# Recognition of a clostridial HEAT repeat protein by a helical minibinder

The target was a HEAT repeat domain-containing protein from Clostridia, possibly a single domain of it.

Target sequence: MQEPQNINELIRLMKNGRNESERIAAALDLGNFKSKEVVKALVEQLCIETSRAVQESIVSSLIKIGNENVAELAVELLKSDDAYLRNVGVEILATIGDSALEVFERMIMHPDKDVRQLVVNAIGEGQLKEAVMILRKVVEEDEEENVVAAAVEYLGEIGGSDEDKKAIKQALNRFSSPFFQYVGEVALKKLGG

Starting binder, 63 residues: DLSEIAERVIEELEGLDPDEQEELFKVFEELVEALESGEIDEEEFEEAYSKLIDFIRFLAWKR

Predicted complex (target, then binder):
Amino acid sequence: MQEPQNINELIRLMKNGRNESERIAAALDLGNFKSKEVVKALVEQLCIETSRAVQESIVSSLIKIGNENVAELAVELLKSDDAYLRNVGVEILATIGDSALEVFERMIMHPDKDVRQLVVNAIGEGQLKEAVMILRKVVEEDEEENVVAAAVEYLGEIGGSDEDKKAIKQALNRFSSPFFQYVGEVALKKLGG
Amino acid sequence: DLSEIAERVIEELEGLDPDEQEELFKVFEELVEALESGEIDEEEFEEAYSKLIDFIRFLAWKR
């Protein structure tokens, strides 16, 4: 396989190309490779790139790769102070579908509550209805009150099944604070019940 | 100082719907009442207050 040397040249051209057209072409060509190295390089450049056209080419390549490494890094984009990067993260997750679900299932088991919160936010902000069962699992099982509260809020927005309502009602028994009672009651009202 | 804390809660709520502002401020008032009655101590109040503020900020971030 002769492609590893081509990958390094493409990464350098994407990062250091003197004009926009060179960076666009390199970014698009990197979409033909699925390695973690390529995905990392694309995301790193996305975060510092000043040309919107180059950024869009990078996003197109990340979507084309569409693997679990892409999903993990798209979730991380929700940490960004830049609204564009957060919106790109959501767009990628909504587009790549099933690869994101497997990542979400692992990340809701992460010991760091901030990681679990980030996954909840990604599902909710992306309106990823295929991931509603993952939100329900967080509501049923997570021990961190604010992570559960965020999941309940998003279930009120994108859920609707009897299982979703049951999970919220059970969570109201697990967390007695007035704050959580408010959150649960509002979500049940949105769901009719 | 509870009056300074109440002003901060009001500031955090400004990004939310008026109904949300009213209801979440009532939640804050319940925490204050629980502290003043001795139902919770200062450490418990600070923990509950922090969670409330974090959730208000989460709602504002969503908007």

The binder lay against the target with its second and third helices. From helix 2, Glu23, Leu24, Val27 and Glu30 covered a patch formed by the target's Pro178, Phe179 and Tyr182. Helix 3 presented Phe55, Phe58, Leu59 and Trp61 to the target's helices, flanked by Lys51 and Lys62, which paired with the target's Glu145 and Glu157.

All structures here are models, and every effect on binding is a prediction drawn from them, not a measurement. Each step mutated the parent, the best binder up to that point, and was compared with it.

## 1. Asp54 to Asn, Leu59 to Phe

Asp54 grazed the target's Asn146, and Leu59 rested on its Glu153. With both mutated, computed binding went down sharply, and no reliable pose emerged. Either the lost charge or the bulkier ring could have been responsible.

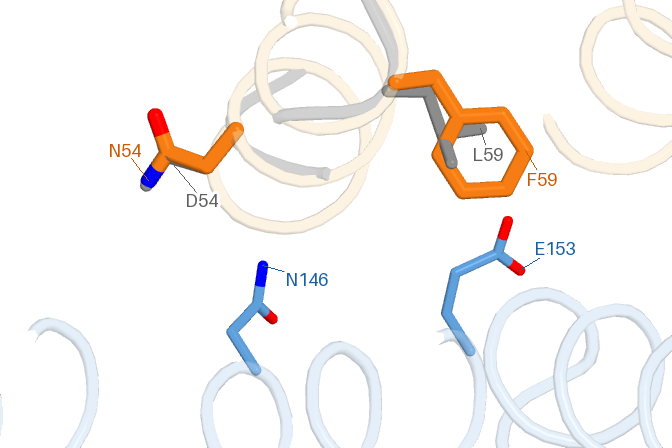
Asp54 to Asn and Leu59 to Phe, overlaid on the parent's pose near target Asn146 and Glu153, with old side chains gray, new ones orange and target residues blue. Only one of the repeated predictions is pictured each time, with dashes for its possible hydrogen bonds; a bond that most other predictions lack is treated as absent in the text.

## 2. Leu52 to Tyr, Phe55 to Val, Lys62 to Arg

Leu52 brushed the target's Phe179, while Phe55 lay against its Ala149, Phe179 and Val183. Lys62 touched target Glu153 and Tyr154 and formed the salt bridge to Glu157. Computed binding fell steeply, leaving the placement uncertain. Arginine kept the charge, and valine may have underfilled a hydrophobic patch, but the effects could not be separated.

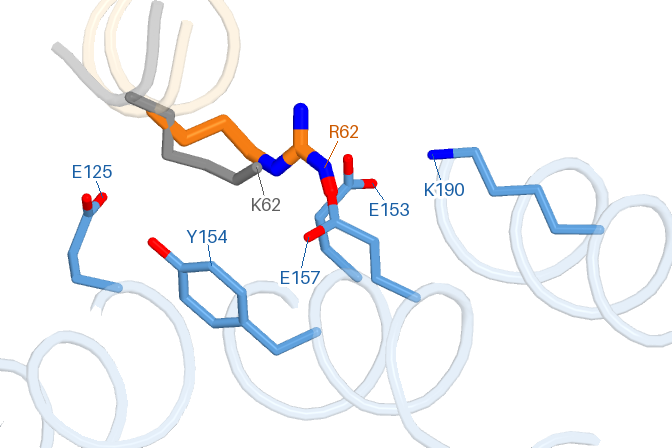
Lys62 to Arg, with target Glu153, Tyr154 and Glu157.

## 3. Lys51 to Leu, Leu52 to Ile, Trp61 to Tyr

Lys51 made a salt bridge to the target's Glu145 and a backbone hydrogen bond with its Asn146. Leu52 lay at the edge of target Phe179, and Trp61 spanned target Arg86, Asn121 and Glu125. A large drop in computed binding followed, with no dependable complex. Losing an ion pair and shrinking a broad ring were both plausible costs.

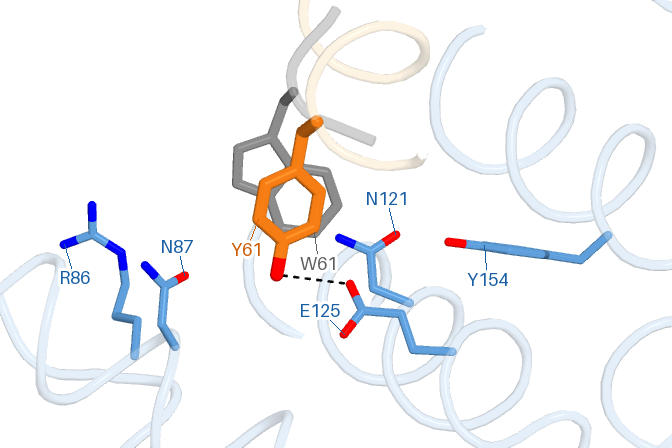
Trp61 to Tyr, with target Arg86, Asn121 and Glu125.

## 4. Lys62 to Asn

Lys62 stretched across the target's Glu153 and Tyr154 and paired with its Glu157. This single mutation sent computed binding far down, and the binder found no convincing position. Short, neutral asparagine probably could supply neither the packing nor the charge suited to this acidic patch.

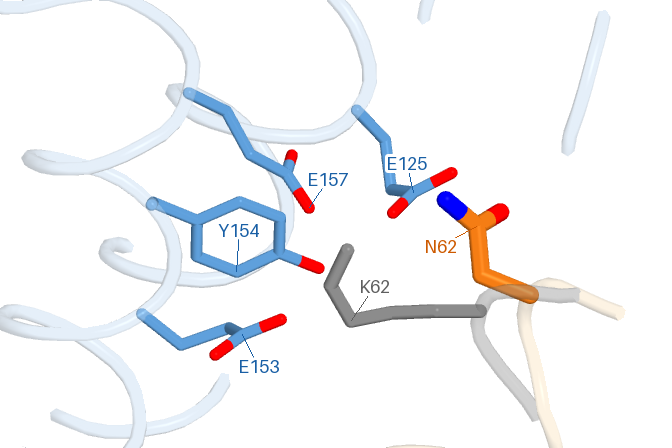
Lys62 to Asn, overlaid on the parent's pose beside target Glu153, Tyr154 and Glu157.

## 5. Glu30 to Met, Phe55 to Met, Phe58 to Tyr

Glu30 leaned on the target's Pro178. Phe55 covered target Ala149, Phe179 and Val183, and Phe58 met target Ala150, Glu153 and Tyr154. Computed binding went down heavily, without a trustworthy pose. Removing one central ring and adding a hydroxyl to the other may have spoiled a close fit.

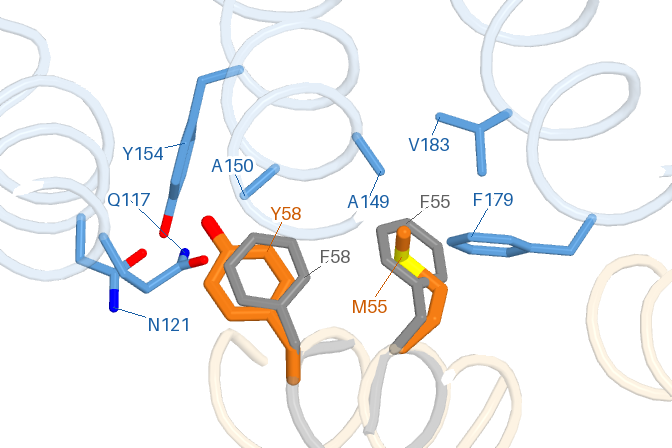
Phe55 to Met and Phe58 to Tyr, overlaid on the parent's pose among target Ala149, Ala150, Tyr154 and Phe179.

## 6. Glu30 to Ser

The only target residue that Glu30 packed against was Pro178. With serine there, computed binding went down, and the pose became uncertain. Serine may have been too short to reach the proline ring, and it also favors helices less than glutamate does.

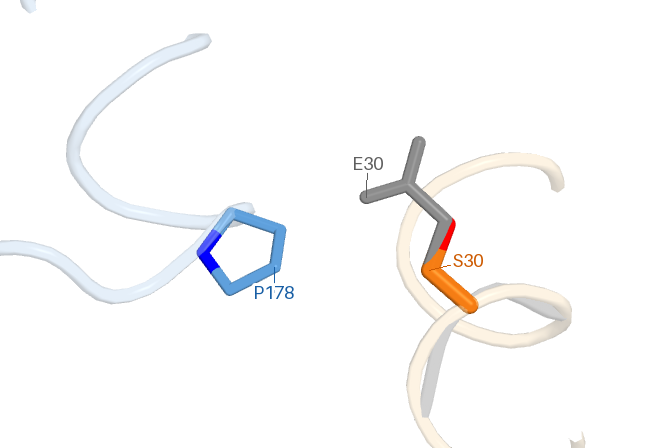
Glu30 to Ser, overlaid on the parent's pose near target Pro178.

## 7. Glu23 to Gln

Glu23, in helix 2, lay on the target's Tyr182. The mutation brought computed binding down, and the binder shifted. Gln23 now touched target Glu153 and Val186 and hydrogen-bonded to Lys190. The binder's Leu24 left target Tyr182, and its Val27 traded target Pro178 and Phe179 for Val183 and Val186. Binder Glu20 also came close to target Glu157. That pairing of like charges and the lost packing probably outweighed the new bond.

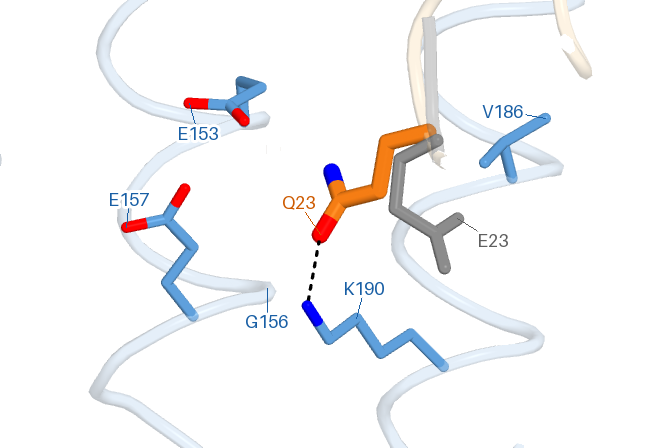
Glu23 to Gln, with the old binder overlaid on the new pose near target Glu153, Val186 and Lys190.

## 8. Ala48 to Tyr

Ala48, in helix 3, had no lasting contact with the target. Computed binding went up sharply, and the variant became the parent. Tyr48 reached Ser177 in a target loop, while the binder's Trp61 gained a hydrogen bond to target Asn87 and packing on Val90. The large ring probably bridged a gap that alanine could not, steadying the whole helix.

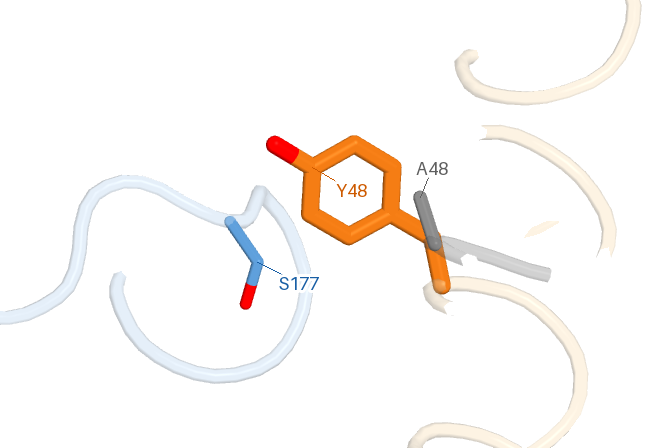
Ala48 to Tyr, with target Ser177.

## 9. Glu23 to Arg, Lys62 to Leu

Glu23 rested on the target's Tyr182. In this parent, Lys62 packed on target Glu153 and Tyr154 and formed salt bridges with both Glu153 and Glu157. The pair of mutations drove computed binding far down, and no credible pose remained. Leucine could not pair with either acid, a likely cost given step 4, though Arg23 may have contributed.

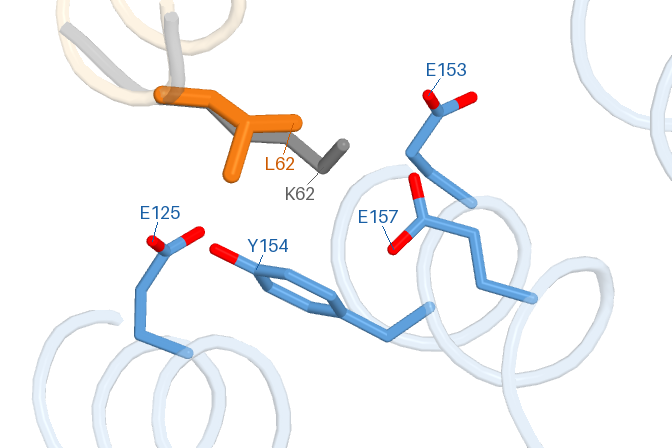
Lys62 to Leu, overlaid on the parent's pose beside target Glu153, Tyr154 and Glu157.

## 10. Leu31 to Gln

Leu31, in helix 2, packed against the target's Pro178. Computed binding rose, and Gln31 was carried forward. Glutamine kept the proline contact, and the binder's Tyr48 now touched Pro178 too. A flexible, unbranched side chain may have let the tyrosine settle closer.

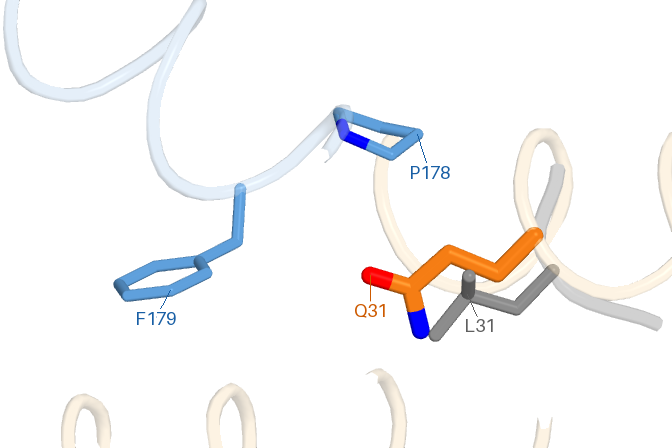
Leu31 to Gln, with target Pro178 and Phe179.

## 11. Leu59 to Phe

Leu59 sat on the target's Glu153, and this time it was mutated alone. Computed binding dropped a long way, with no well-defined complex. The rigid ring probably crowded a space that suited leucine, so this mutation may also have been enough to explain step 1.

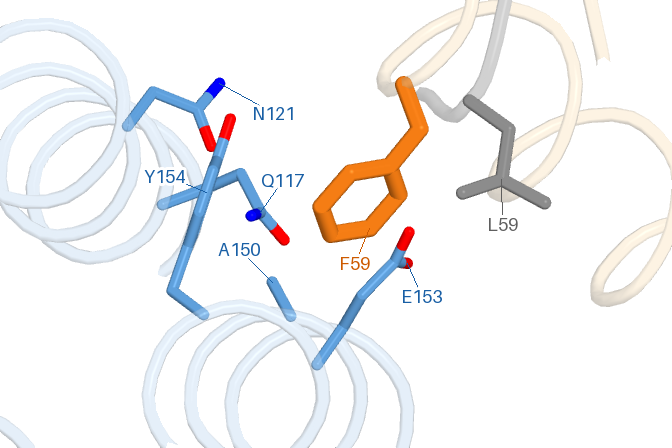
Leu59 to Phe, with target Ala150, Glu153 and Tyr154.

## 12. Phe55 to Pro

Phe55 lay midway along helix 3, against the target's Ala149, Phe179 and Val183. Proline took computed binding steeply down and left the pose unresolved. It removed the aromatic ring and, lacking a backbone NH, probably distorted the helix as well.

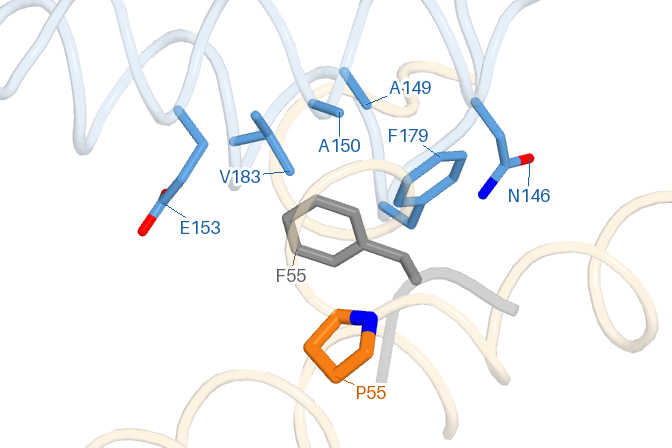
Phe55 to Pro, overlaid on the parent's pose among target Ala149, Phe179 and Val183.

## 13. Asp54 to Glu, Lys62 to Phe, Arg63 to Asn

Asp54 skimmed the target's Asn146, Lys62 lay by its Tyr154 and paired with both Glu153 and Glu157, and the terminal Arg63 had no steady partner. Computed binding went down greatly, and the binder could not be placed reliably. Removing two positive charges near an acidic surface was a likely cause, although no mutation was isolated.

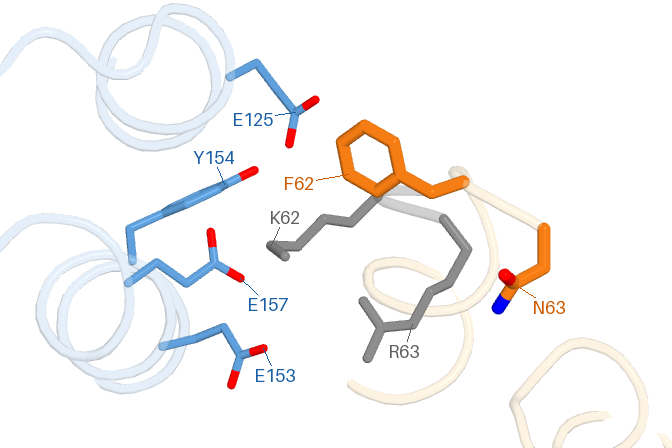
Lys62 to Phe and Arg63 to Asn, overlaid on the parent's pose near target Glu153, Tyr154 and Glu157.

## 14. Glu30 to Gln, Arg63 to Gln

Glu30 touched the target's Pro178, while Arg63 made no regular contact. Together the mutations moved computed binding up, and both entered the parent. Gln30 still packed on Pro178, having the length that serine lacked, and Gln63 remained free. The contacts did not explain the gain or show which mutation produced it.

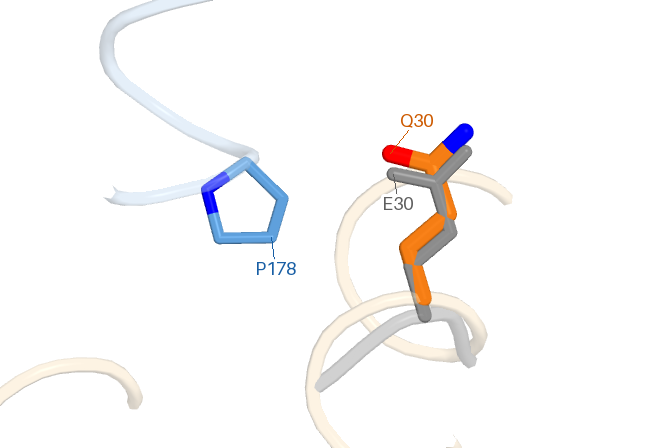
Glu30 to Gln, with target Pro178.

## 15. Glu23 to Gln

Glu23 still lay on the target's Tyr182 when the mutation from step 7 was repeated. Computed binding stayed about level, and the parent was retained. Gln23 kept the tyrosine contact. The mutations acquired in the meantime may have held the binder against its earlier shift.

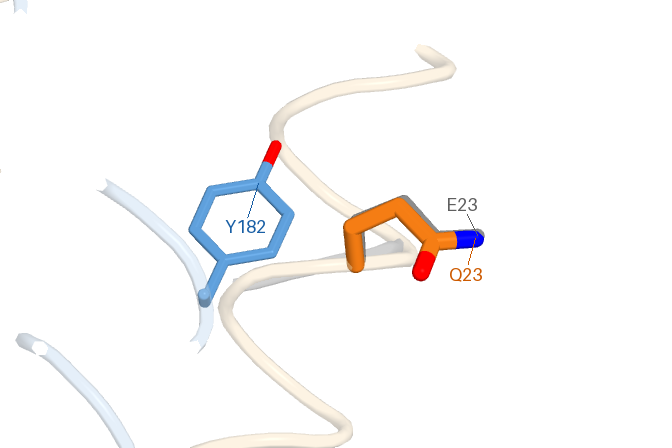
Glu23 to Gln, with target Tyr182.

## 16. Val27 to Arg, Phe55 to Asn

Val27 nestled among the target's Pro178, Phe179 and Tyr182, and Phe55 met the same Phe179 along with Ala149 and Val183. Down went computed binding, by a wide margin, with no believable pose. Both mutations put polar groups on a largely nonpolar surface, where shedding water would probably be costly.

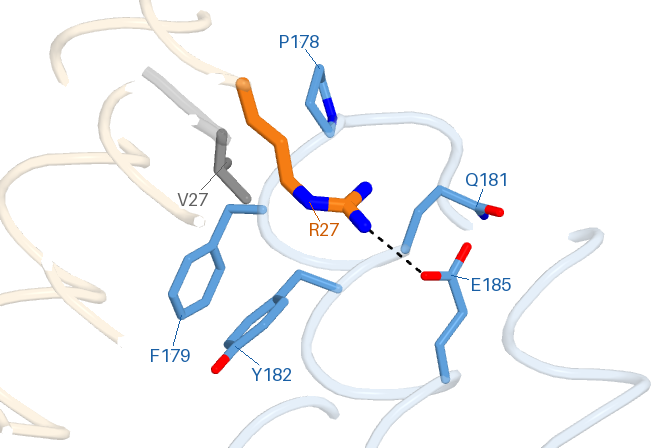
Val27 to Arg, with target Pro178, Phe179 and Tyr182.

## 17. Glu23 to Phe, Lys51 to Glu, Phe55 to Met

Glu23 contacted the target's Tyr182, and Phe55 its Ala149, Phe179 and Val183. Lys51 packed along target Glu145, Asn146 and Phe179, keeping its salt bridge and backbone hydrogen bond. Computed binding sank far below the parent's, and no placement was secure. Glu51 would be expected to repel Glu145, but the other mutations could have shared the blame.

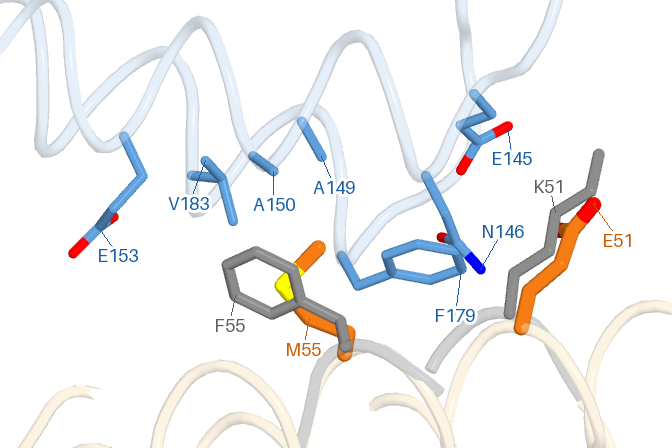
Phe55 to Met and Lys51 to Glu, with target Glu145, Asn146, Ala149 and Phe179.

## 18. Glu23 to Gly, Ala34 to Met, Asp54 to Phe

Glu23 packed on the target's Tyr182, Ala34 had no stable contact, and Asp54 only just reached target Asn146. Computed binding went up, and all three mutations were kept. Met34 reached target Pro178, Phe54 packed on target Gln117 and Asn146, and Gly23 retained only a faint contact with Tyr182. The binder's Phe55 gained packing on target Glu153, while its Lys62 lost the salt bridge to that residue. The added nonpolar surface probably outweighed the losses, though no single mutation could be credited.

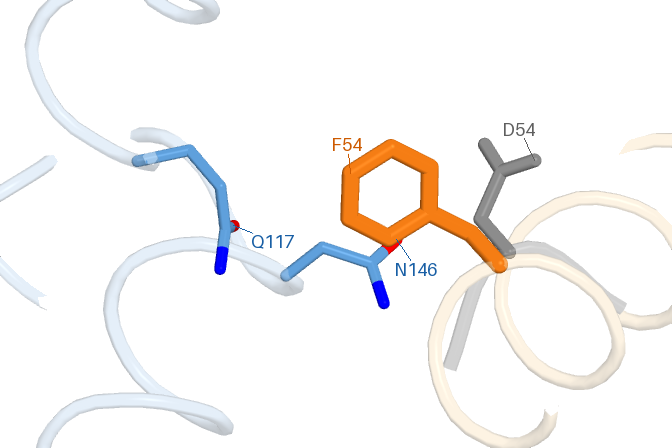
Asp54 to Phe, with target Gln117 and Asn146.

## What the target wants from a binder

The best design came from step 18 and carried Gly23, Gln30, Gln31, Met34, Tyr48, Phe54 and Gln63. Its computed binding was far above that of the start, and its interface was predicted with confidence.

Final binder: DLSEIAERVIEELEGLDPDEQEGLFKVFEQQVEMLESGEIDEEEFEEYYSKLIFFIRFLAWKQ

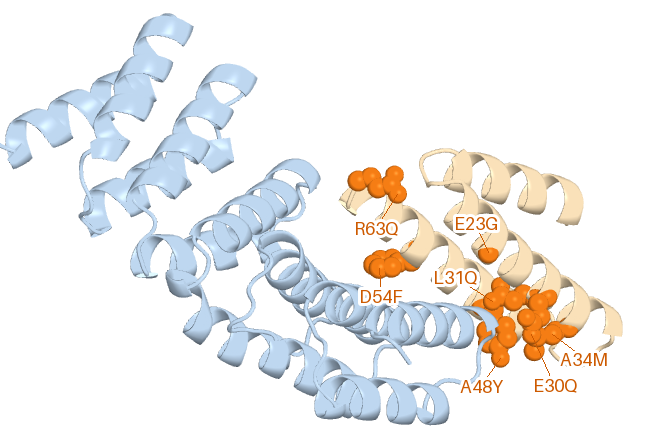
The final complex, with the target pale blue, the binder pale orange and side chains that differ from the start as orange spheres.

The predictions favored a nonpolar core on the binder: Val27 and Phe55 around the target's Phe179, Leu24 on its Tyr182, Phe58 by its Ala150 and Tyr154, and Trp61 by its Asn87 and Val90. Every variant that replaced Phe55 fared far worse, although only proline was tested alone. Mutations of Val27, Phe58 and Trp61 came only in combinations.

Lysines at binder positions 51 and 62 matched the target's Glu145 and Glu157, with the firmer evidence at 62. At the rim, the predictions favored side chains long enough to reach the target's Ser177 and Pro178, above all Tyr48, and also Gln31. Gln30, Met34 and Phe54 were favored as parts of groups, and position 23 could do without a side chain in the final design.

The predictions argued against shortening position 30 to serine, enlarging Leu59 to phenylalanine, placing proline in the middle of helix 3, and removing the positive charge that faces the target's acidic patch.